# Editing a nanobody against type III pantothenate kinase

The target is type III pantothenate kinase from Cyanobacteriota: MRHPSSQGCGGRFDGRGDLSVSVRGDGQALLIGNSRWHWAQYNGERWSVEHTDPAPERIGDALNVWAAVGPVPAVLERLDDRRIRTRDVPLDHAPPWLGVDRALGSWQAWRRSQHLEHDCSQGLTVVDAGTVLSITVLDADGCFRGGQLIPGYRLQLRAMAEGTAALPSTLAWPDQNDPFPQNTVAAMQQGVVRGLVAAIQQAQRCAGGVLWLCGGDAQLLAPQLSHASDPVHVSSDLQLEGLMELSGGLSSNPDR

The starting nanobody, numbered sequentially along its chain: QVQLVESGGGLVQPGGSLRLSCAASGFTGRIFIMGWYRQAPGKQRELVARFFSSGLKIYADSVKGRFTISGDNAKNTVYLQMNSLKPEDTAVYYCNALSYRSGTSPDKDDYWGQGTQVTVSS

Backbone model:
Amino acid sequence: MRHPSSQGCGGRFDGRGDLSVSVRGDGQALLIGNSRWHWAQYNGERWSVEHTDPAPERIGDALNVWAAVGPVPAVLERLDDRRIRTRDVPLDHAPPWLGVDRALGSWQAWRRSQHLEHDCSQGLTVVDAGTVLSITVLDADGCFRGGQLIPGYRLQLRAMAEGTAALPSTLAWPDQNDPFPQNTVAAMQQGVVRGLVAAIQQAQRCAGGVLWLCGGDAQLLAPQLSHASDPVHVSSDLQLEGLMELSGGLSSNPDR
Amino acid sequence: QVQLVESGGGLVQPGGSLRLSCAASGFTGRIFIMGWYRQAPGKQRELVARFFSSGLKIYADSVKGRFTISGDNAKNTVYLQMNSLKPEDTAVYYCNALSYRSGTSPDKDDYWGQGTQVTVSS
Repeated sequence: MRHPSSQGCGGRFDGRGDLSVSVRGDGQALLIGNSRWHWAQYNGERWSVEHTDPAPERIGDALNVWAAVGPVPAVLERLDDRRIRTRDVPLDHAPPWLGVDRALGSWQAWRRSQHLEHDCSQGLTVVDAGTVLSITVLDADGCFRGGQLIPGYRLQLRAMAEGTAALPSTLAWPDQNDPFPQNTVAAMQQGVVRGLVAAIQQAQRCAGGVLWLCGGDAQLLAPQLSHASDPVHVSSDLQLEGLMELSGGLSSNPDR
Repeated sequence: QVQLVESGGGLVQPGGSLRLSCAASGFTGRIFIMGWYRQAPGKQRELVARFFSSGLKIYADSVKGRFTISGDNAKNTVYLQMNSLKPEDTAVYYCNALSYRSGTSPDKDDYWGQGTQVTVSS
């Protein structure tokens, strides 16, 4: 027996609204990834999002909540009472080893799917197309089932360039869709993209259910996944959205 | 049926104290977060404090140091101790609960009380 979903409020995280700008410190969230830092700023109505290299000098008293899977700078020790850990995410039975980014993304995908009335009778899968591509599967009850970790697009390209002197260095997305291109750079790009798509498709055949795609390379992979019988839902900042939702929207719930 | 019942509002002089409570009933799932929002006339509703079942507490900057949230997970009850009250704290205070239970139900996992008035006035 499943429980009711939230009553929904205005704003992006209740399935409506627009995430957009304030430069004031009315509410700030930070997700520290393995490579990049993900900032959100709330102005009482909308959130704005920025992605940076690590920038500990930008951390201040305006930071209301933060979470991390990458290295944590010492300045955040004084803000430890604002840290969201996996145990703080409302994802039932999440194991302690699950990265908080995967917990946030999975919980937010589940919430959005309930609000949008998606058929989750076979569960839900979230793919984070980041530095490490993660696949996280929830069962039909929204409980963590398991997942996979795969080197992401950029990490695989780096490994090929660093692992042999003969292969060129590139991190660019492909500019063509020929599955068997004749030049080395395109062959590297197509091999990685198609391998990742195949891995995701195989995982989806095993899991079933609703598919969500997030992360920096989501838009690279989404077109090739749109051939699946189940819809692919794309939200690049899904994990940060989850963190923003846990912050409580800081200054408004206007849909009362 | 799900209910959030607030109590403890009222009229108090500046510098005074009030203690709000909110009891949740009718939930058949787990409540992960309970908290308080407030809305002054003509203003948007704003977060005051959240209490996570993990023990984590989050406060708005405007109340930090003056207000204290606490909870009893076994009773699904949250309390807000409001000290050093100011006229700008005058608002309707709403209890909120975030309950998460797996499933495909279209019901929301975010519930609100009817509100309790707090007035800080000489």

All structures and binding effects here are computed, and would need experiments to confirm them.

## Leu98 to Phe, Pro106 to Asp

In the nanobody's CDR3, Leu98 rests against target Trp107, while Pro106 grazes target Gln114. The candidate ranks worse than the starting baseline. The pose shifts, Phe98 touches target Pro90 and Trp107, and Asp106 finds no stable partner. The extra aromatic contact apparently does not compensate, though either edit could be responsible.

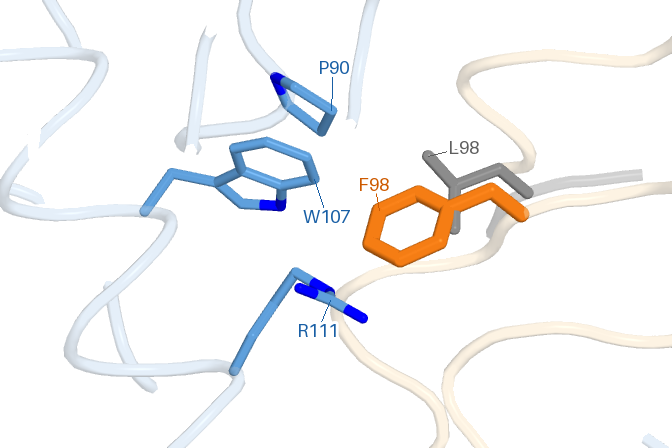
Leu98 to Phe near target Pro90, Trp107 and Arg111, with the old side chain gray, the new one orange and the target blue. Only one of the repeated predictions is pictured each time, with dashes for its possible hydrogen bonds; some don't hold up in repeat predictions, and the text doesn't count them.

## Arg50 to Thr, Arg101 to Gln, Tyr111 to Trp

Arg50 in CDR2 hydrogen-bonds to the backbone of target Glu245 and Leu246. In CDR3, Arg101 brushes target Trp110 and Asp141, and Tyr111 has no lasting contact. The predicted effect is strongly negative, and no reliable pose emerges. Threonine is probably too short to replace arginine's bonds, but that edit is not tested alone.

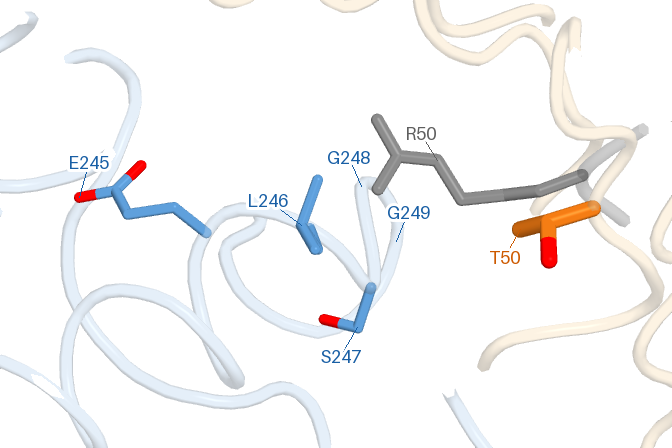
Arg50 to Thr beside target residues Glu245 through Gly249.

## Phe32 to Leu, Thr104 to Ile, Asp109 to Ser

Phe32 in CDR1 lies against target Pro90. In CDR3, Thr104 skims target Ser121, and Asp109 forms a salt bridge with target Arg111. This candidate comes out far behind in the prediction, without a dependable placement. Losing the ring against proline, the charge pair or both could explain it.

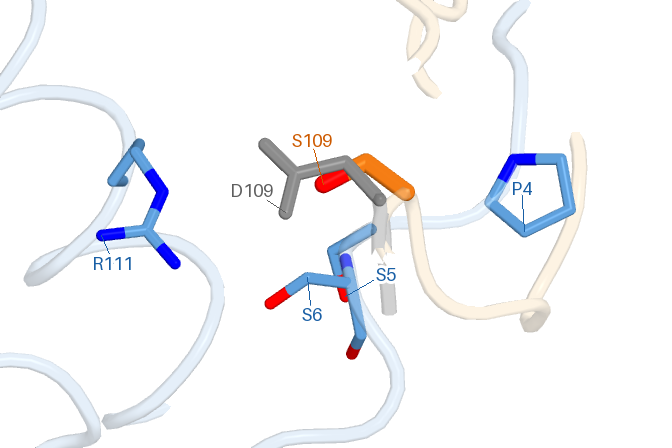
Asp109 to Ser, overlaid on the baseline pose, near target Ser5, Ser6 and Arg111.

## Ser54 to Arg

Ser54 in CDR2 sits against target Arg87 and hydrogen-bonds to target Asp88. This single edit is expected to reduce affinity sharply, and the complex cannot be modelled with confidence. Arginine could in principle pair with the aspartate, but it likely crowds a serine-sized space and puts positive charge beside target Arg87.

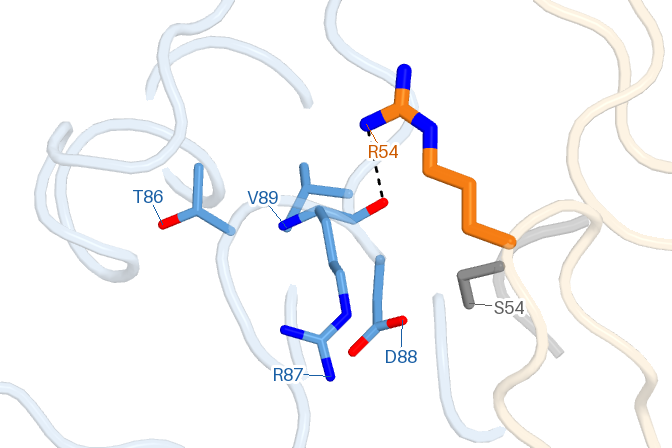
Ser54 to Arg beside target Thr86, Arg87, Asp88 and Val89.

## Gly29 to Gln, Gly103 to Leu, Ser105 to Arg

Gly29 in CDR1 and Ser105 in CDR3 have no steady partners, while Gly103 lightly touches target Trp110, Gln114, Ala140 and Asp141. The result is a predicted loss. None of the new side chains engages the target, and the shifted nanobody loses Tyr37's hydrogen bond to target Gly248 and Leu98's contact with target Trp107. Replacing glycines may restrict the shapes these loops can take.

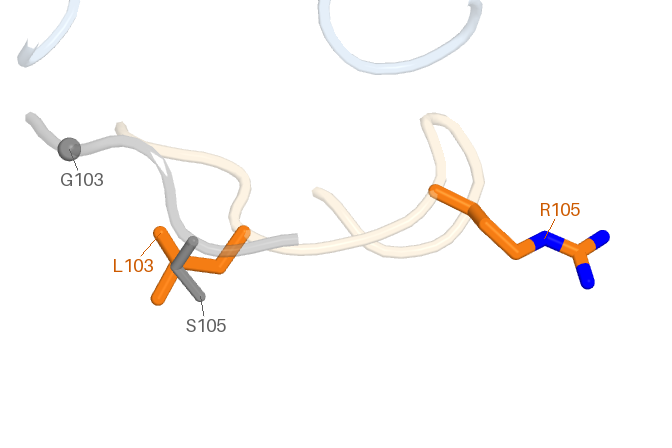
Gly103 to Leu and Ser105 to Arg, with the baseline overlaid on the new pose and no target residue close enough to draw.

## Phe52 to Gln, Asp109 to Tyr

Phe52 in CDR2 nestles against target Ile84, Asp88 and Leu246, and Asp109 pairs with target Arg111. The candidate ranks much worse, with no trustworthy pose. It gives up a nonpolar contact and a salt bridge at once, so their costs cannot be separated.

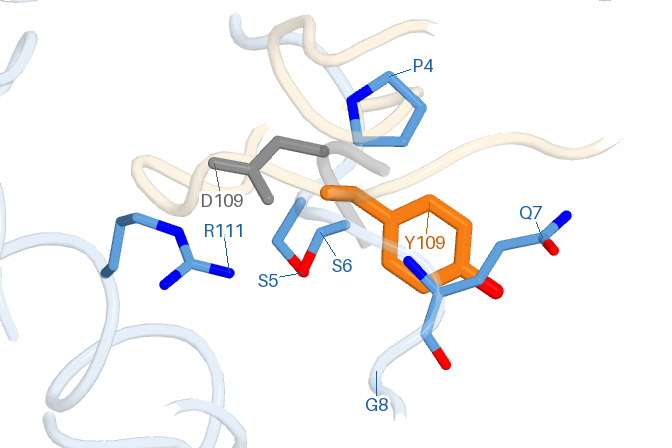
Asp109 to Tyr, overlaid on the baseline pose, near target Pro4 through Gly8 and Arg111.

## Tyr100 to Lys

Tyr100 in CDR3 contacts target Pro90, Asp92, Trp107 and Trp110, and hydrogen-bonds to the backbone of target Gly142. The edit is expected to enhance affinity, so this becomes the baseline. In a shifted pose, Lys100 makes a salt bridge with target Asp92 and a hydrogen bond to the backbone of target Asp141. A flexible, positive side chain seems to suit this acidic spot better than a ring.

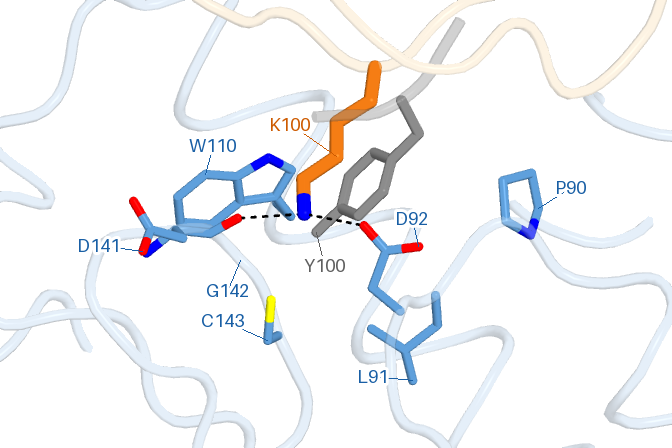
Tyr100 to Lys among target Pro90, Asp92, Trp110, Asp141 and Gly142.

## Phe52 to Lys, Ser54 to Tyr, Leu56 to Asn

All three CDR2 residues touch target Asp88, Ser54 through a hydrogen bond, and Phe52 also reaches target Leu246. The predicted loss is large, and the binding position becomes uncertain. Bulk at 54 is again a plausible cause, as is placing a charge at the previously nonpolar position 52.

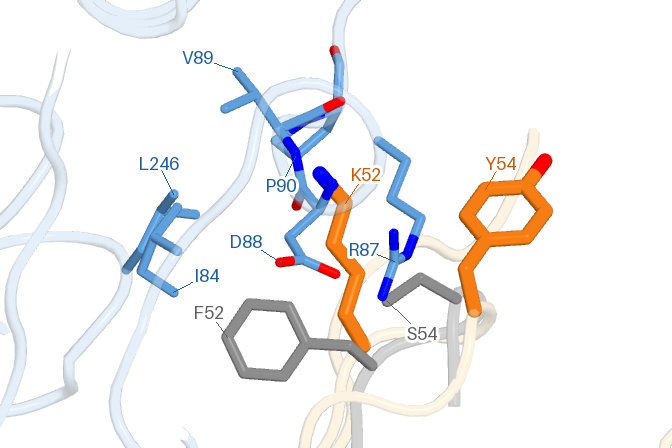
Ser54 to Tyr and Phe52 to Lys, overlaid on the baseline pose, near target Ile84, Arg87, Asp88 and Leu246.

## Phe32 to Tyr, Asp107 to Asn, Lys108 to Phe

Phe32 leans on target Pro90. In CDR3, Asp107 sits near the like-charged target Glu117, and Lys108 has no consistent contact. The candidate comes out ahead in the prediction, and all three edits join the baseline.

Tyr32 keeps the proline contact and adds a hydrogen bond to target Asp92. Asn107 meets target Gln114, and Phe108 settles against target Pro90, Trp107 and Trp110. As the pose shifts, Pro106 gains a backbone hydrogen bond to target Trp110, while Asp109 loses its bridge to target Arg111. Added bonding, relieved repulsion and a covered nonpolar patch may all contribute.

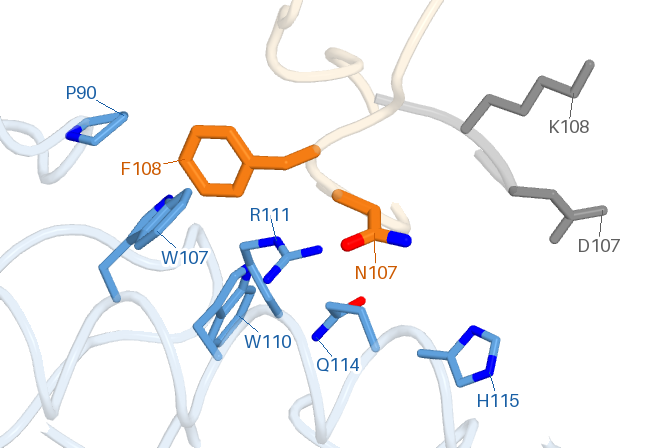
Lys108 to Phe and Asp107 to Asn near target Pro90, Trp107, Trp110 and Gln114, with the earlier nanobody overlaid on the new pose.

## Ser54 to Asp, Leu56 to Ala, Asn107 to Ala

Ser54 hydrogen-bonds to target Asp88, Leu56 touches that same residue, and Asn107 contacts target Gln114. Here the predicted effect is very negative, leaving no credible pose. Asp54 would face another carboxylate, so repulsion is a likely factor, though the alanines may also cost contacts.

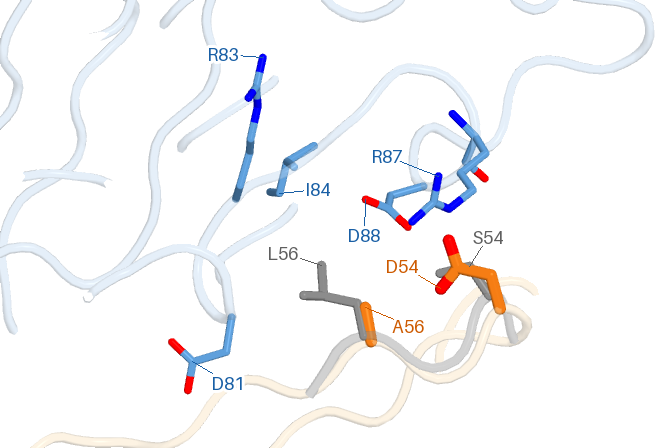
Ser54 to Asp and Leu56 to Ala, overlaid on the baseline pose, near target Ile84, Arg87 and Asp88.

## Ile33 to Leu, Arg50 to Ser, Pro106 to Tyr

Ile33 in CDR1 grazes target Leu246, Arg50 bonds to the backbone of target Glu245 and Leu246, and Pro106 fits against target Trp110 and Asp141. The candidate ranks far below the baseline. Leu33 keeps its light touch, but Ser50 and Tyr106 make no lasting contact and the pose moves. Losing those two anchors probably outweighs a new salt bridge between nanobody Asp61 and target Arg82.

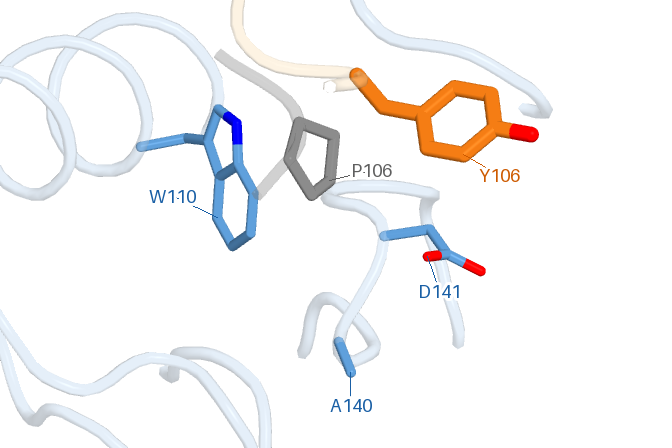
Pro106 to Tyr near target Trp110, Ala140 and Asp141.

## Arg30 to Ser

In this baseline, Arg30 in CDR1 makes only faint contact with target Asp92. The edit is expected to reduce affinity. Ser30 has no partner, and in the shifted pose framework Arg45 loses a backbone hydrogen bond to target Arg24. So light a contact hardly explains the result, although arginine's attraction to the aspartate may matter even at a distance.

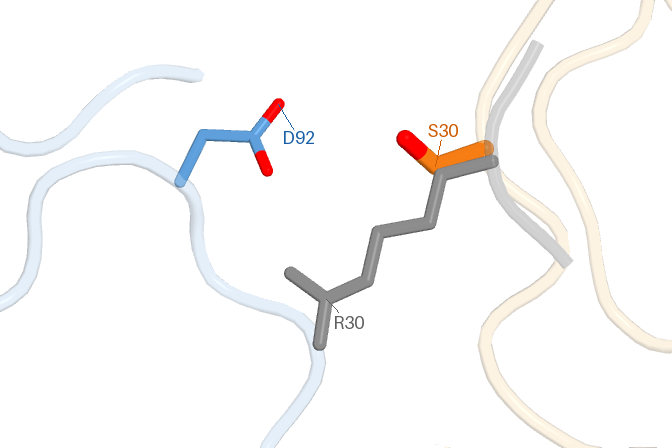
Arg30 to Ser near target Asp92.

## Phe52 to Leu, Leu56 to Ser

Phe52 touches target Asp88 and Leu246, and Leu56 lies against target Asp88. The pair gives a predicted gain and becomes the baseline. Leu52 stays against the aspartate, and Ser56 now hydrogen-bonds to it. Nanobody Ile58 also reaches target Ser247, and nanobody Lys64 bonds to target Asn64. A hydroxyl plausibly suits the carboxylate better than leucine does, while position 52 stays nonpolar, but neither edit is isolated.

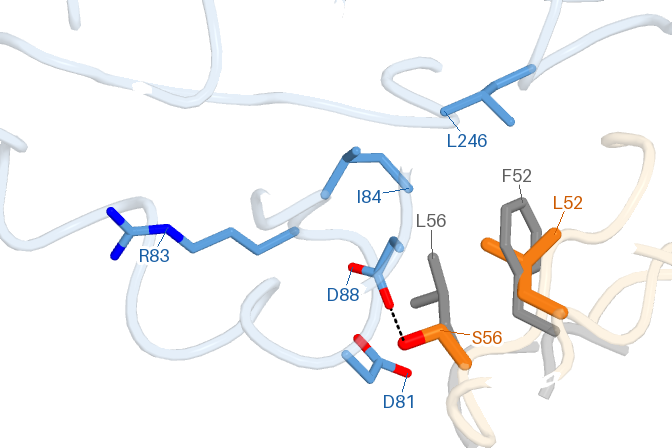
Phe52 to Leu and Leu56 to Ser near target Ile84, Asp88 and Leu246.

## Thr104 to Ser, Asp109 to Glu

Thr104 has no stable contact, and Asp109 now rests against target Arg16. The prediction is essentially unchanged, so the baseline stays. Neither new residue holds a contact. Nanobody Asp110 loses its links to target Gly17 and Arg111, while Leu52 picks up target Leu246. These changes may offset each other, or the lost contacts may contribute little.

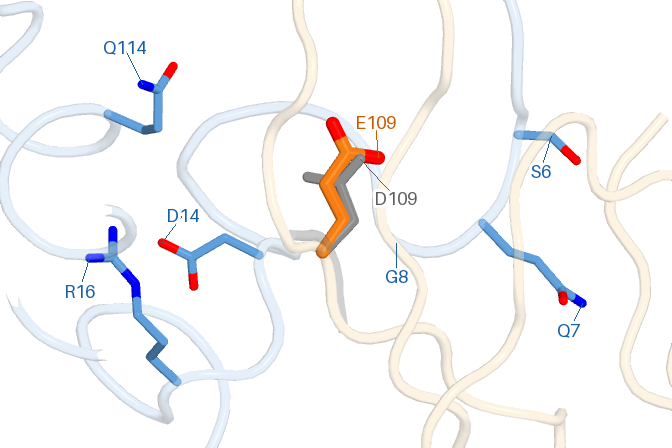
Asp109 to Glu near target Asp14, Arg16 and Gln114.

## Tyr32 to Phe, Phe108 to Lys

Tyr32 touches target Pro90 and hydrogen-bonds to target Asp92, while Phe108 covers target Pro90, Trp107 and Trp110. Restoring both starting residues brings a large predicted loss. Phe32 contacts target Val89 and Pro90 but lacks the hydroxyl, and Lys108 goes unpartnered. The pose shifts, breaking Arg30's salt bridge with target Asp92. This supports the value of Tyr32 and Phe108 together without showing which matters more.

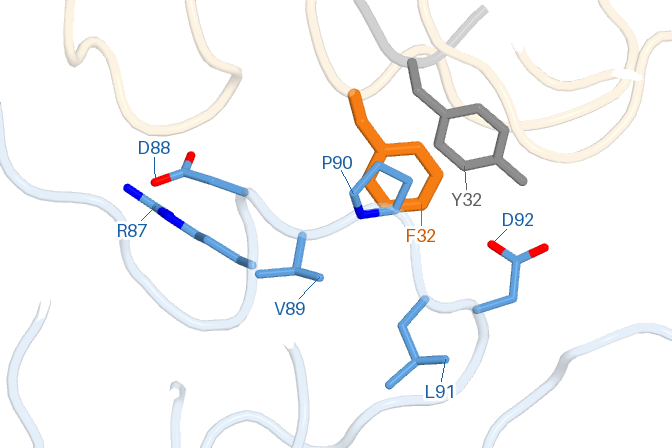
Tyr32 to Phe beside target residues Arg87 through Asp92.

## What this target wants from a binder

The best design carries Phe32 to Tyr, Phe52 to Leu, Leu56 to Ser, Tyr100 to Lys, Asp107 to Asn and Lys108 to Phe. It ranks far better than the start, with a confidently predicted interface.

Its sequence is: QVQLVESGGGLVQPGGSLRLSCAASGFTGRIYIMGWYRQAPGKQRELVARFLSSGSKIYADSVKGRFTISGDNAKNTVYLQMNSLKPEDTAVYYCNALSKRSGTSPNFDDYWGQGTQVTVSS

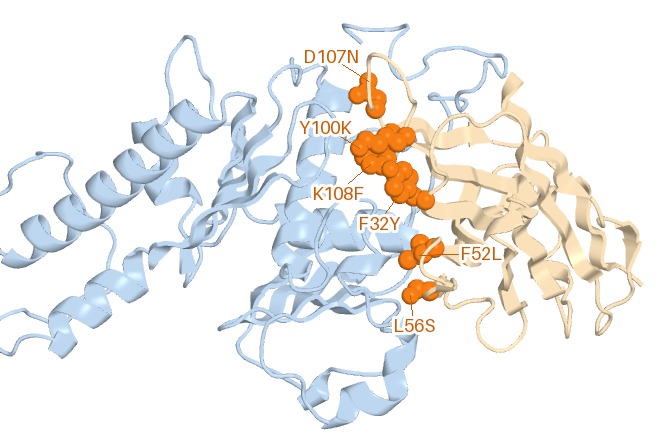
The whole final complex, with the target pale blue, the nanobody pale orange and the edited side chains as orange spheres.

The predictions favor surrounding target Asp92 with positive charges and hydrogen-bond donors from nanobody Arg30, Lys100 and Tyr32. The two charged residues have support from single edits. Next door, the patch of target Pro90, Trp107 and Trp110 appears to suit an aromatic ring at nanobody position 108, with Pro106 and a neutral Asn107 alongside.

At target Asp88, the predictions favor small hydroxyl side chains at nanobody positions 54 and 56, beside a nonpolar residue at 52. Nanobody Arg50 supplies the reach to bond with the backbone of target Glu245 and Leu246. Framework residues 44 to 46 add contacts around target Arg24, though no edit tests them.

The predictions argue against bulk or charge at nanobody position 54, short side chains at 30 or 50, polar ones at 52, and removing Tyr32 and Phe108 together. Most of these warnings come from combined edits, so the firmest are those against Ser54 to Arg and Arg30 to Ser.